Sequence edits to a nanobody modelled against a mite fatty acid-binding protein

The target was the fatty acid-binding protein of Lepidoglyphus destructor.

Target sequence: MANIAGQYKLDKSENFDQFLDKLGVGFLVKTAAKTVKPTLEVAVDGDTYIFRSLSTFKNTEIKFKLGEEFEEDRADGKRVKTVIVKDGDNKFVQTQYGDKEVKVVREFKGDEVEVTASVDGVTSVRPYKRA

Starting nanobody, numbered sequentially along the chain: QVQLQESGGGLVQAGGSLRLSCAASGIKVSDYYMAWYRQTPGKQRERIAIIGPNGKTEYVDSVKGRFTISRDDAKNTMYLQMNSLIPEDTAVYYCNLLGIFDINVSTFWGRGTQVTVSS

Modelled complex:
Amino acid sequence: MANIAGQYKLDKSENFDQFLDKLGVGFLVKTAAKTVKPTLEVAVDGDTYIFRSLSTFKNTEIKFKLGEEFEEDRADGKRVKTVIVKDGDNKFVQTQYGDKEVKVVREFKGDEVEVTASVDGVTSVRPYKRA
Amino acid sequence: QVQLQESGGGLVQAGGSLRLSCAASGIKVSDYYMAWYRQTPGKQRERIAIIGPNGKTEYVDSVKGRFTISRDDAKNTMYLQMNSLIPEDTAVYYCNLLGIFDINVSTFWGRGTQVTVSS
């Protein structure tokens, strides 16, 4: 099992506008998203995972234990209940439960983490590379 | 360190008005997308208004035409002018930066400012 801790810089972004449209974000959220190239920071503290998104505008984070429900704020402005589980050794599957179910899969592939976000049949793929 | 402090809440009769303030330090409010959120009793927090660096604004339908988000760059303060208040506007109101534009927004929130609208 590789150590996933560290920083990963956004490399590419496919279909993210379409994902945000399907999620129902407004024009200003989409505009803001186009101006940000975030860095994903991963830390592990015992059984607690910390995923941070670092940017020039604001740093955000989620802290979680696998299989335990928590609440987070979503890009559409709604607070949702979320569970994150592992699928194998290197894939984290995040399910956000709300008016729309969103699935975010993070697959750690050594020097890359591939982030796939899906809502109502629309999928965005955003690979990050180790910084 | 960025700090945001909400104020201006209180008790108001239906049909009345209130102006909320969000005083900022550690950032210039004019450089960021900033937003107002509210949490009504028994419900999850929701974003209701956004203002961007270029001054453009966006609102959810439930407050459109009644609420106005604005900022005063000299005072480094964002505002929410709330008019024609109804009991359904009763909530704790929070300000925050419109954070990361991956999937989630900041998990750190202040205590907010309570607005109570009586009939």

All structures were computational predictions, and effects on binding were inferred from the scores of those models rather than measured.

Trial 1 combined I50L and S106R, and the predicted effect was strongly negative. The binder's Ile50, in CDR2, had rested against Leu28 on a target helix, while Ser106, in CDR3, had only grazed target Thr60. The variant could not be placed reliably on the target, leaving it unclear whether the reshaped hydrophobic side chain or the added charge was responsible. The starting sequence remained the working design.

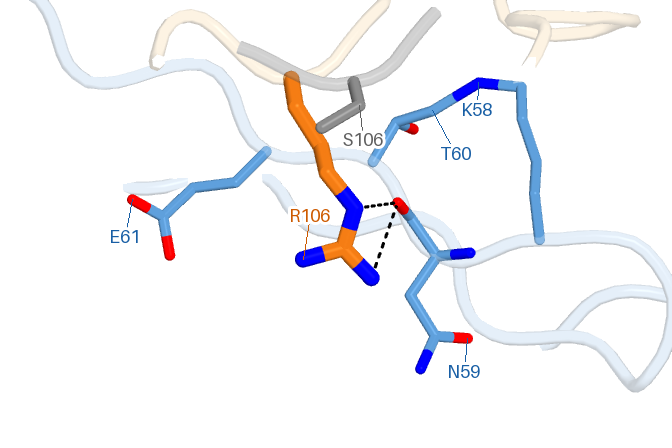
S106R beside target Lys58, Asn59, Thr60 and Glu61, with the old side chain gray, the new one orange and target residues blue. Each close-up shows one of several predicted models, with close polar atoms joined by dashes; the text goes by what most predictions agree on, which may be fewer bonds.

Trial 2 introduced Y33F and E58Y, which were inferior by the score and were dropped. Tyr33, in the binder's CDR1, had lain against target Leu28 and Ala32. Glu58, in CDR2, had hydrogen-bonded to the backbone of target Phe27 and Leu28. The new binding mode was uncertain, but tyrosine plausibly could not reproduce the carboxylate's bonds.

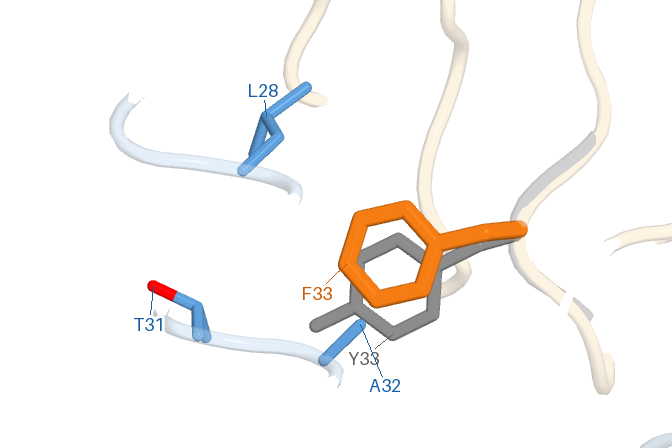
Y33F near target Leu28, Thr31 and Ala32, with the variant overlaid on the earlier design's pose.

In trial 3, T57W, N104Y and S106L were computed to be highly unfavorable and were discarded. All three original side chains had made marginal contact with the target: Thr57 with Leu28, Asn104 with Thr60, Ile62, Glu72 and Asp73, and Ser106 with Thr60. No dependable complex emerged. The added bulk may have exceeded the available room, although no single edit could be blamed.

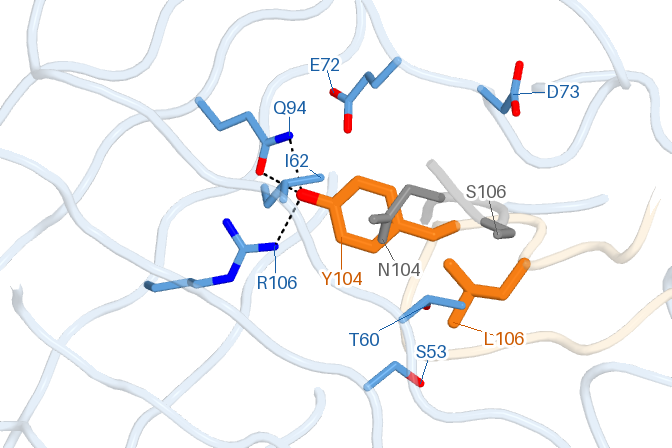
N104Y and S106L among target Ser53, Thr60, Ile62, Glu72 and Asp73.

Trial 4 tested L98M alone. Its predicted effect was negative, so leucine was kept. This CDR3 residue had sat against Val29 on the target helix, and with methionine the placement became uncertain. A compact, branched side chain may have suited that hydrophobic surface better than a longer, flexible one.

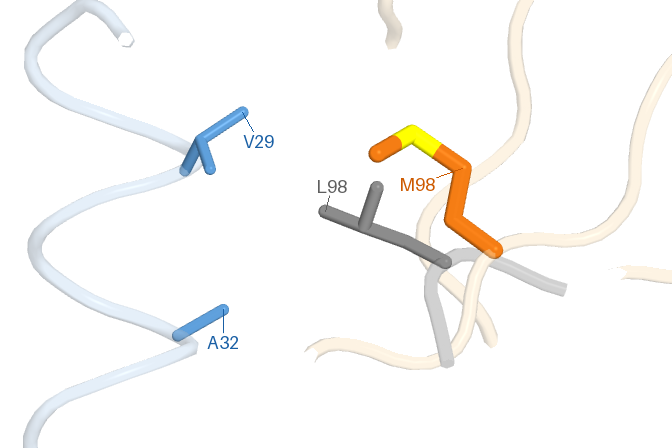
L98M next to target Val29 and Ala32.

Trial 5 paired Y33W with G99I and was about equivalent by the score. Trp33 preserved the contacts with target Leu28 and Ala32 and added Thr31, while Ile99, in CDR3, leaned on target Lys58, which glycine had scarcely reached. Further contacts formed with target Gly77, Leu28 and Pro38, but the binder's Trp109 lost its hydrogen bond to target Asp73. The extra contact brought no net predicted benefit, and the working design was unchanged.

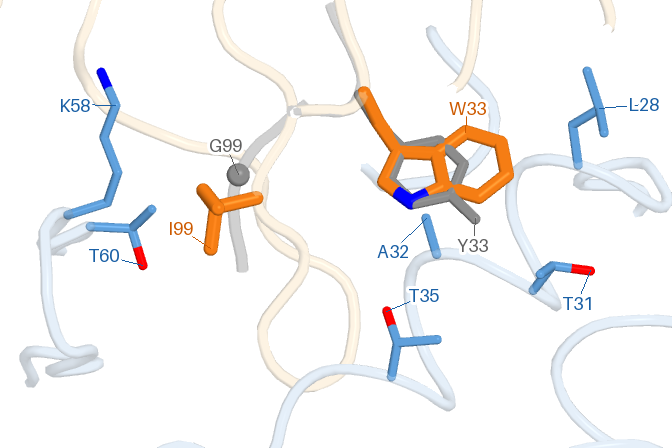
Y33W and G99I with target Leu28, Thr31, Ala32 and Lys58.

Trial 6 made two CDR1 edits, V29F and Y33L. The pair was computed to be favorable and became the working design. Binder position 29 had no consistent target contact before or after. Leu33 lay against target Leu28 and Val29, whereas tyrosine had met Leu28 and Ala32. The binder's Tyr37 and Val105 gained contacts with target Gly77 and Ala75, respectively, and the bond from Trp109 to Asp73 was lost. Leucine may have fitted the aliphatic helix face well, but an indirect contribution from Phe29 could not be excluded.

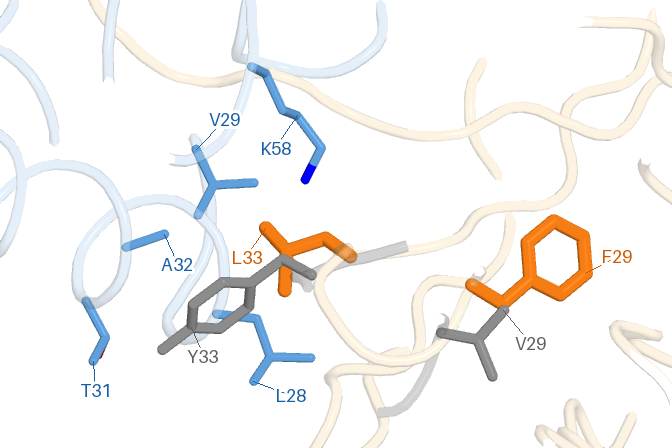
Y33L and V29F with target Leu28, Val29, Ala32 and Lys58.

Trial 7, comprising L33V and T57S, was far inferior by the score and was not adopted. Both edits shortened binder side chains: Leu33 had spanned target Leu28 and Val29, and Thr57 had brushed Leu28. The variant had no trustworthy placement. Valine may have been too short to cover the helix, although the loss of the threonine methyl group could also have mattered.

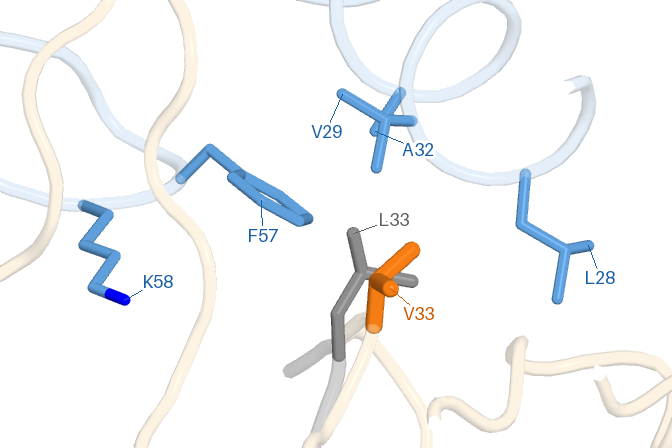
L33V near target Leu28, Val29 and Ala32.

For trial 8, the edits were E58R, D102R and S106A, and the predicted effect was strongly negative. The binder's Glu58 had bonded to the backbone of target Phe27 and Leu28, Asp102 in CDR3 had formed a salt bridge with target Arg126, and Ser106 had lightly touched target Asn59 and Thr60. No reliable complex was obtained. The charge reversals could have removed the backbone bonds and set one arginine against another. None of the edits was kept.

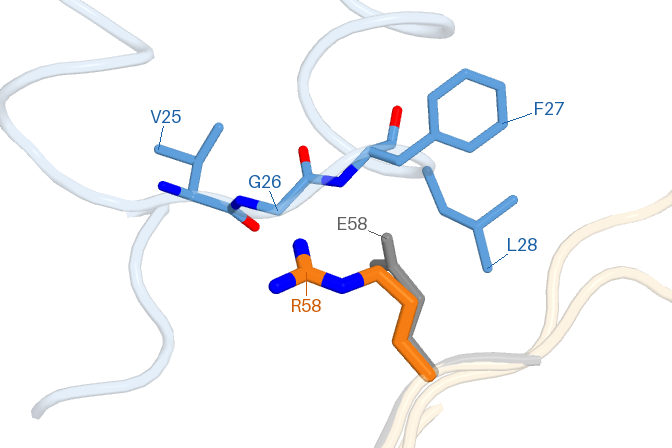
E58R beside target Val25, Gly26, Phe27 and Leu28, with the variant overlaid on the earlier design's pose.

Trial 9 brought together G52F, G99Y and I100Y, which were computed to be very unfavorable and were set aside. The binder's Gly52 had just reached target Leu28, and Gly99 had skirted target Lys58 and Thr60. Ile100 had nestled against target Val29 and Ala33. The resulting orientation was unresolved, but three new aromatic rings could have crowded the interface, and replacing two glycines may have constrained the loops.

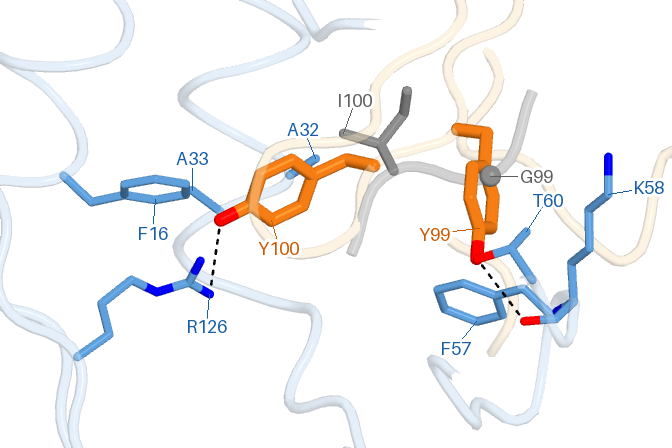
I100Y and G99Y among target Phe16, Ala32, Ala33, Lys58 and Thr60.

In trial 10, G99A alone had an essentially neutral predicted effect, and the working design retained glycine. The new methyl group turned a glancing approach to target Lys58 into a firmer contact. The binder's Val105 and Thr107 gained hydrogen bonds to target Thr60 and Asp73, respectively. In the framework, however, Gln44 lost its contacts with target Glu71 and Arg79, and Arg45 lost its salt bridge to Asp73. These changes apparently offset one another.

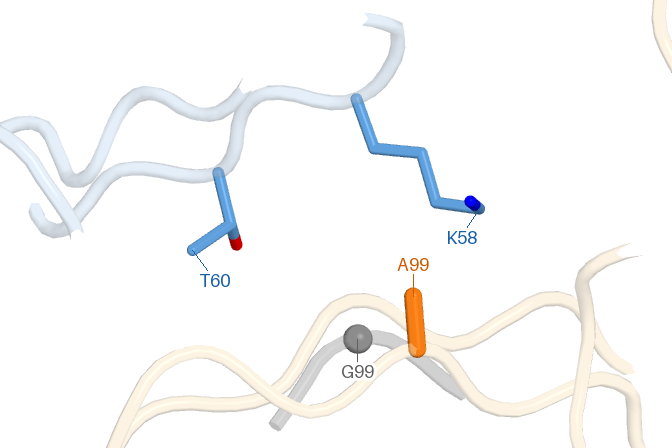
G99A beside target Lys58 and Thr60.

Trial 11 combined K56R, E58F and I100V. The variant was much inferior by the score and was rejected. The binder's Lys56 had been peripheral to target Phe27 and Leu28, whereas Glu58 had bonded to their backbone and Ile100 had covered target Val29 and Ala33. The prediction gave no credible pose. A phenyl ring cannot supply those hydrogen bonds and valine offers less hydrophobic surface, so either edit could have contributed.

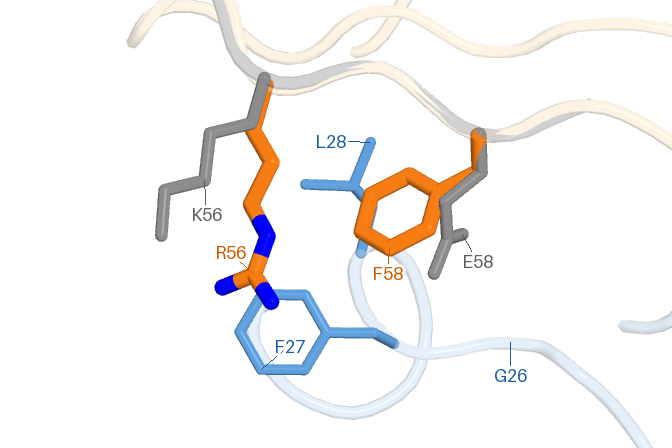
E58F and K56R near target Gly26, Phe27 and Leu28, with the variant overlaid on the earlier design's pose.

Trial 12 consisted of D31K and E58Y, and the predicted effect was large and negative. Asp31, in the binder's CDR1, had made only faint contact with target Phe57, while Glu58 had held the backbone of target Phe27 and Leu28. Placement was again uncertain, and neither edit was retained. Every variant lacking Glu58 had now fared poorly, suggesting that its carboxylate helped anchor the binder, although it had never been replaced alone.

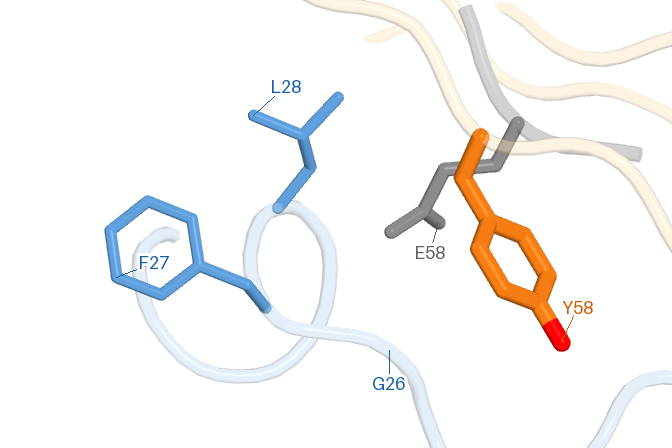
E58Y next to target Gly26, Phe27 and Leu28.

Trial 13 applied S106L alone, which was superior by the score and entered the working design. Like serine, leucine only skimmed target Asn59 and Thr60, although it also reached Lys58. Elsewhere, the binder's Asp31 gained a backbone hydrogen bond to target Lys58, Phe101 met target Leu54, and Gln44 exchanged its bond to target Glu71 for one to the Arg79 backbone. The Leu33 contact with target Leu28 and the Arg45 salt bridge disappeared. Leucine's own contacts did little to explain the gain, which may have reflected a shift in seating. The result also suggested that the loss in trial 3 arose from the accompanying edits or the earlier sequence context.

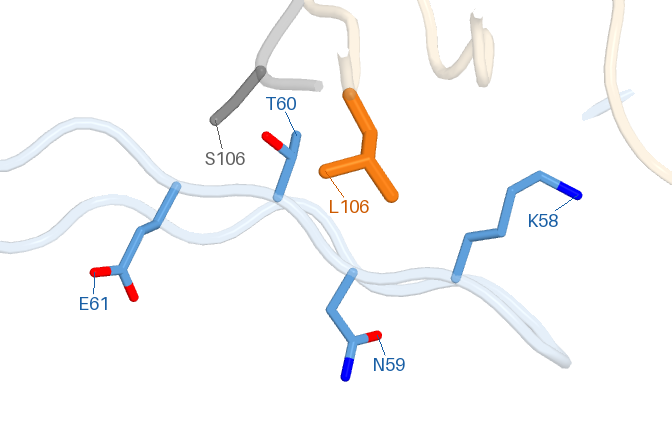
S106L alongside target Lys58, Asn59, Thr60 and Glu61.

In trial 14, I100G was computed to be highly unfavorable, and isoleucine stayed. It had filled the hydrophobic patch formed by target Val29, Ala32 and Ala33, whereas glycine only grazed target Lys58 and Thr60. The binder's Phe101 moved onto the vacated patch, and Asp31, Gln44 and Arg47 lost hydrogen bonds to the target. Ile100 thus appeared both to cover the helix and to keep CDR3 in position.

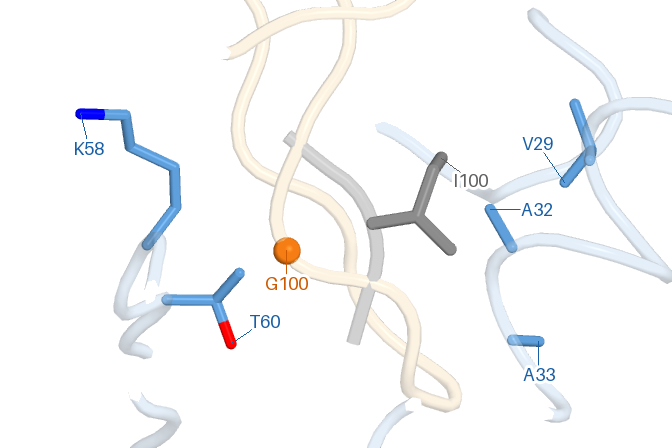
I100G with target Val29, Ala32, Ala33, Lys58 and Thr60.

Trial 15 tested F101G, which was inferior by the score and was not carried forward. The CDR3 phenylalanine had lain across target Ser53, Leu54, Ser55, Lys58, Asn59 and Thr60, two strands and their connecting loop. Glycine made only weak contacts with target Val36, Ser53 and Thr60. The binder's Ile103 traded target Phe19 for Val104 and lost its backbone bond to Ala75, while Val105 lost its bond to target Thr60. The ring probably provided broad contact and steadied its neighbors.

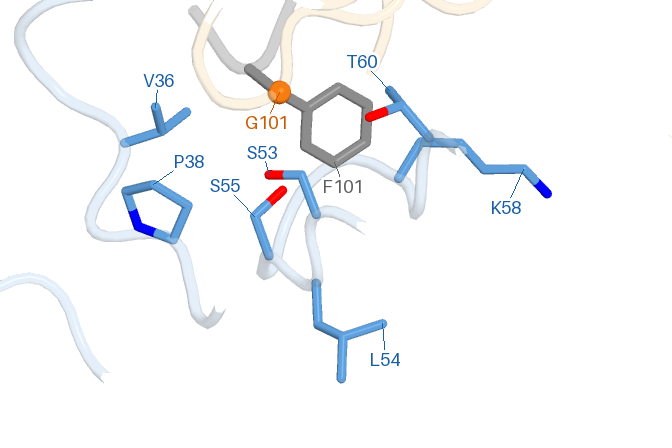
F101G amid target Val36, Ser53, Leu54, Ser55, Lys58 and Thr60.

Trial 16 combined G99A, D102G and N104D in CDR3. The predicted effect was positive, and all three were adopted. Ala99 rested against target Lys58. Asp102 by then made only tenuous contacts, including with target Arg126, and glycine's were similarly slight. Asp104 formed a hydrogen bond to target Ser53, which asparagine had merely approached. The binder's Ile103 gained target Phe16 and Val104 but lost its backbone bond to Ala75. Because G99A had been neutral earlier, the new bond or a more flexible loop may have accounted for the gain, but neither was isolated.

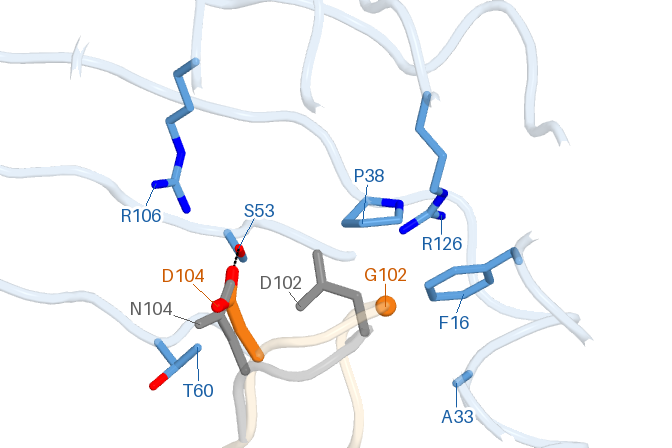
D102G and N104D among target Phe16, Ala33, Pro38, Ser53, Arg106 and Arg126.

The design from trial 16 was the best overall. It carried V29F, Y33L, G99A, D102G, N104D and S106L, was far superior to the start by the score, and had a confidently predicted interface.

Final nanobody: QVQLQESGGGLVQAGGSLRLSCAASGIKFSDYLMAWYRQTPGKQRERIAIIGPNGKTEYVDSVKGRFTISRDDAKNTMYLQMNSLIPEDTAVYYCNLLAIFGIDVLTFWGRGTQVTVSS

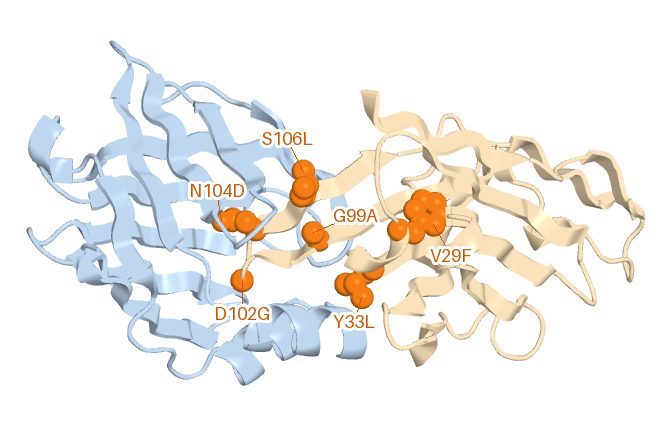
The final complex, with the target pale blue, the binder pale orange and side chains differing from the start shown as orange spheres.

The predictions favored a hydrophobic CDR3 core. Binder position 100 needed an aliphatic side chain such as isoleucine against target Val29, Ala32 and Ala33, and position 101 a large one such as phenylalanine along the target's Ser53 to Thr60 segment. Ile103, never varied, reached target Phe16, Phe19 and Val104. Leu33 and Ile50 covered target Val29 and Leu28, respectively, and leucine was preferred to methionine at binder position 98 and to serine at 106.

Polar contacts completed the modelled interface. The binder's Glu58 bonded to the backbone of target Phe27 and Leu28, Arg47 to that of Val25 and Ala75, Asp104 to Ser53, and Thr107 to Asp73. The backbones of binder Asp31 and Val105 bonded to target Lys58 and Thr60. The predictions argued most directly against stripping the side chain from position 100 or 101. With less certainty, since the edits came in groups, they also disfavored replacing Glu58 with aromatic or positive residues, shortening Leu33, and adding several bulky side chains at once.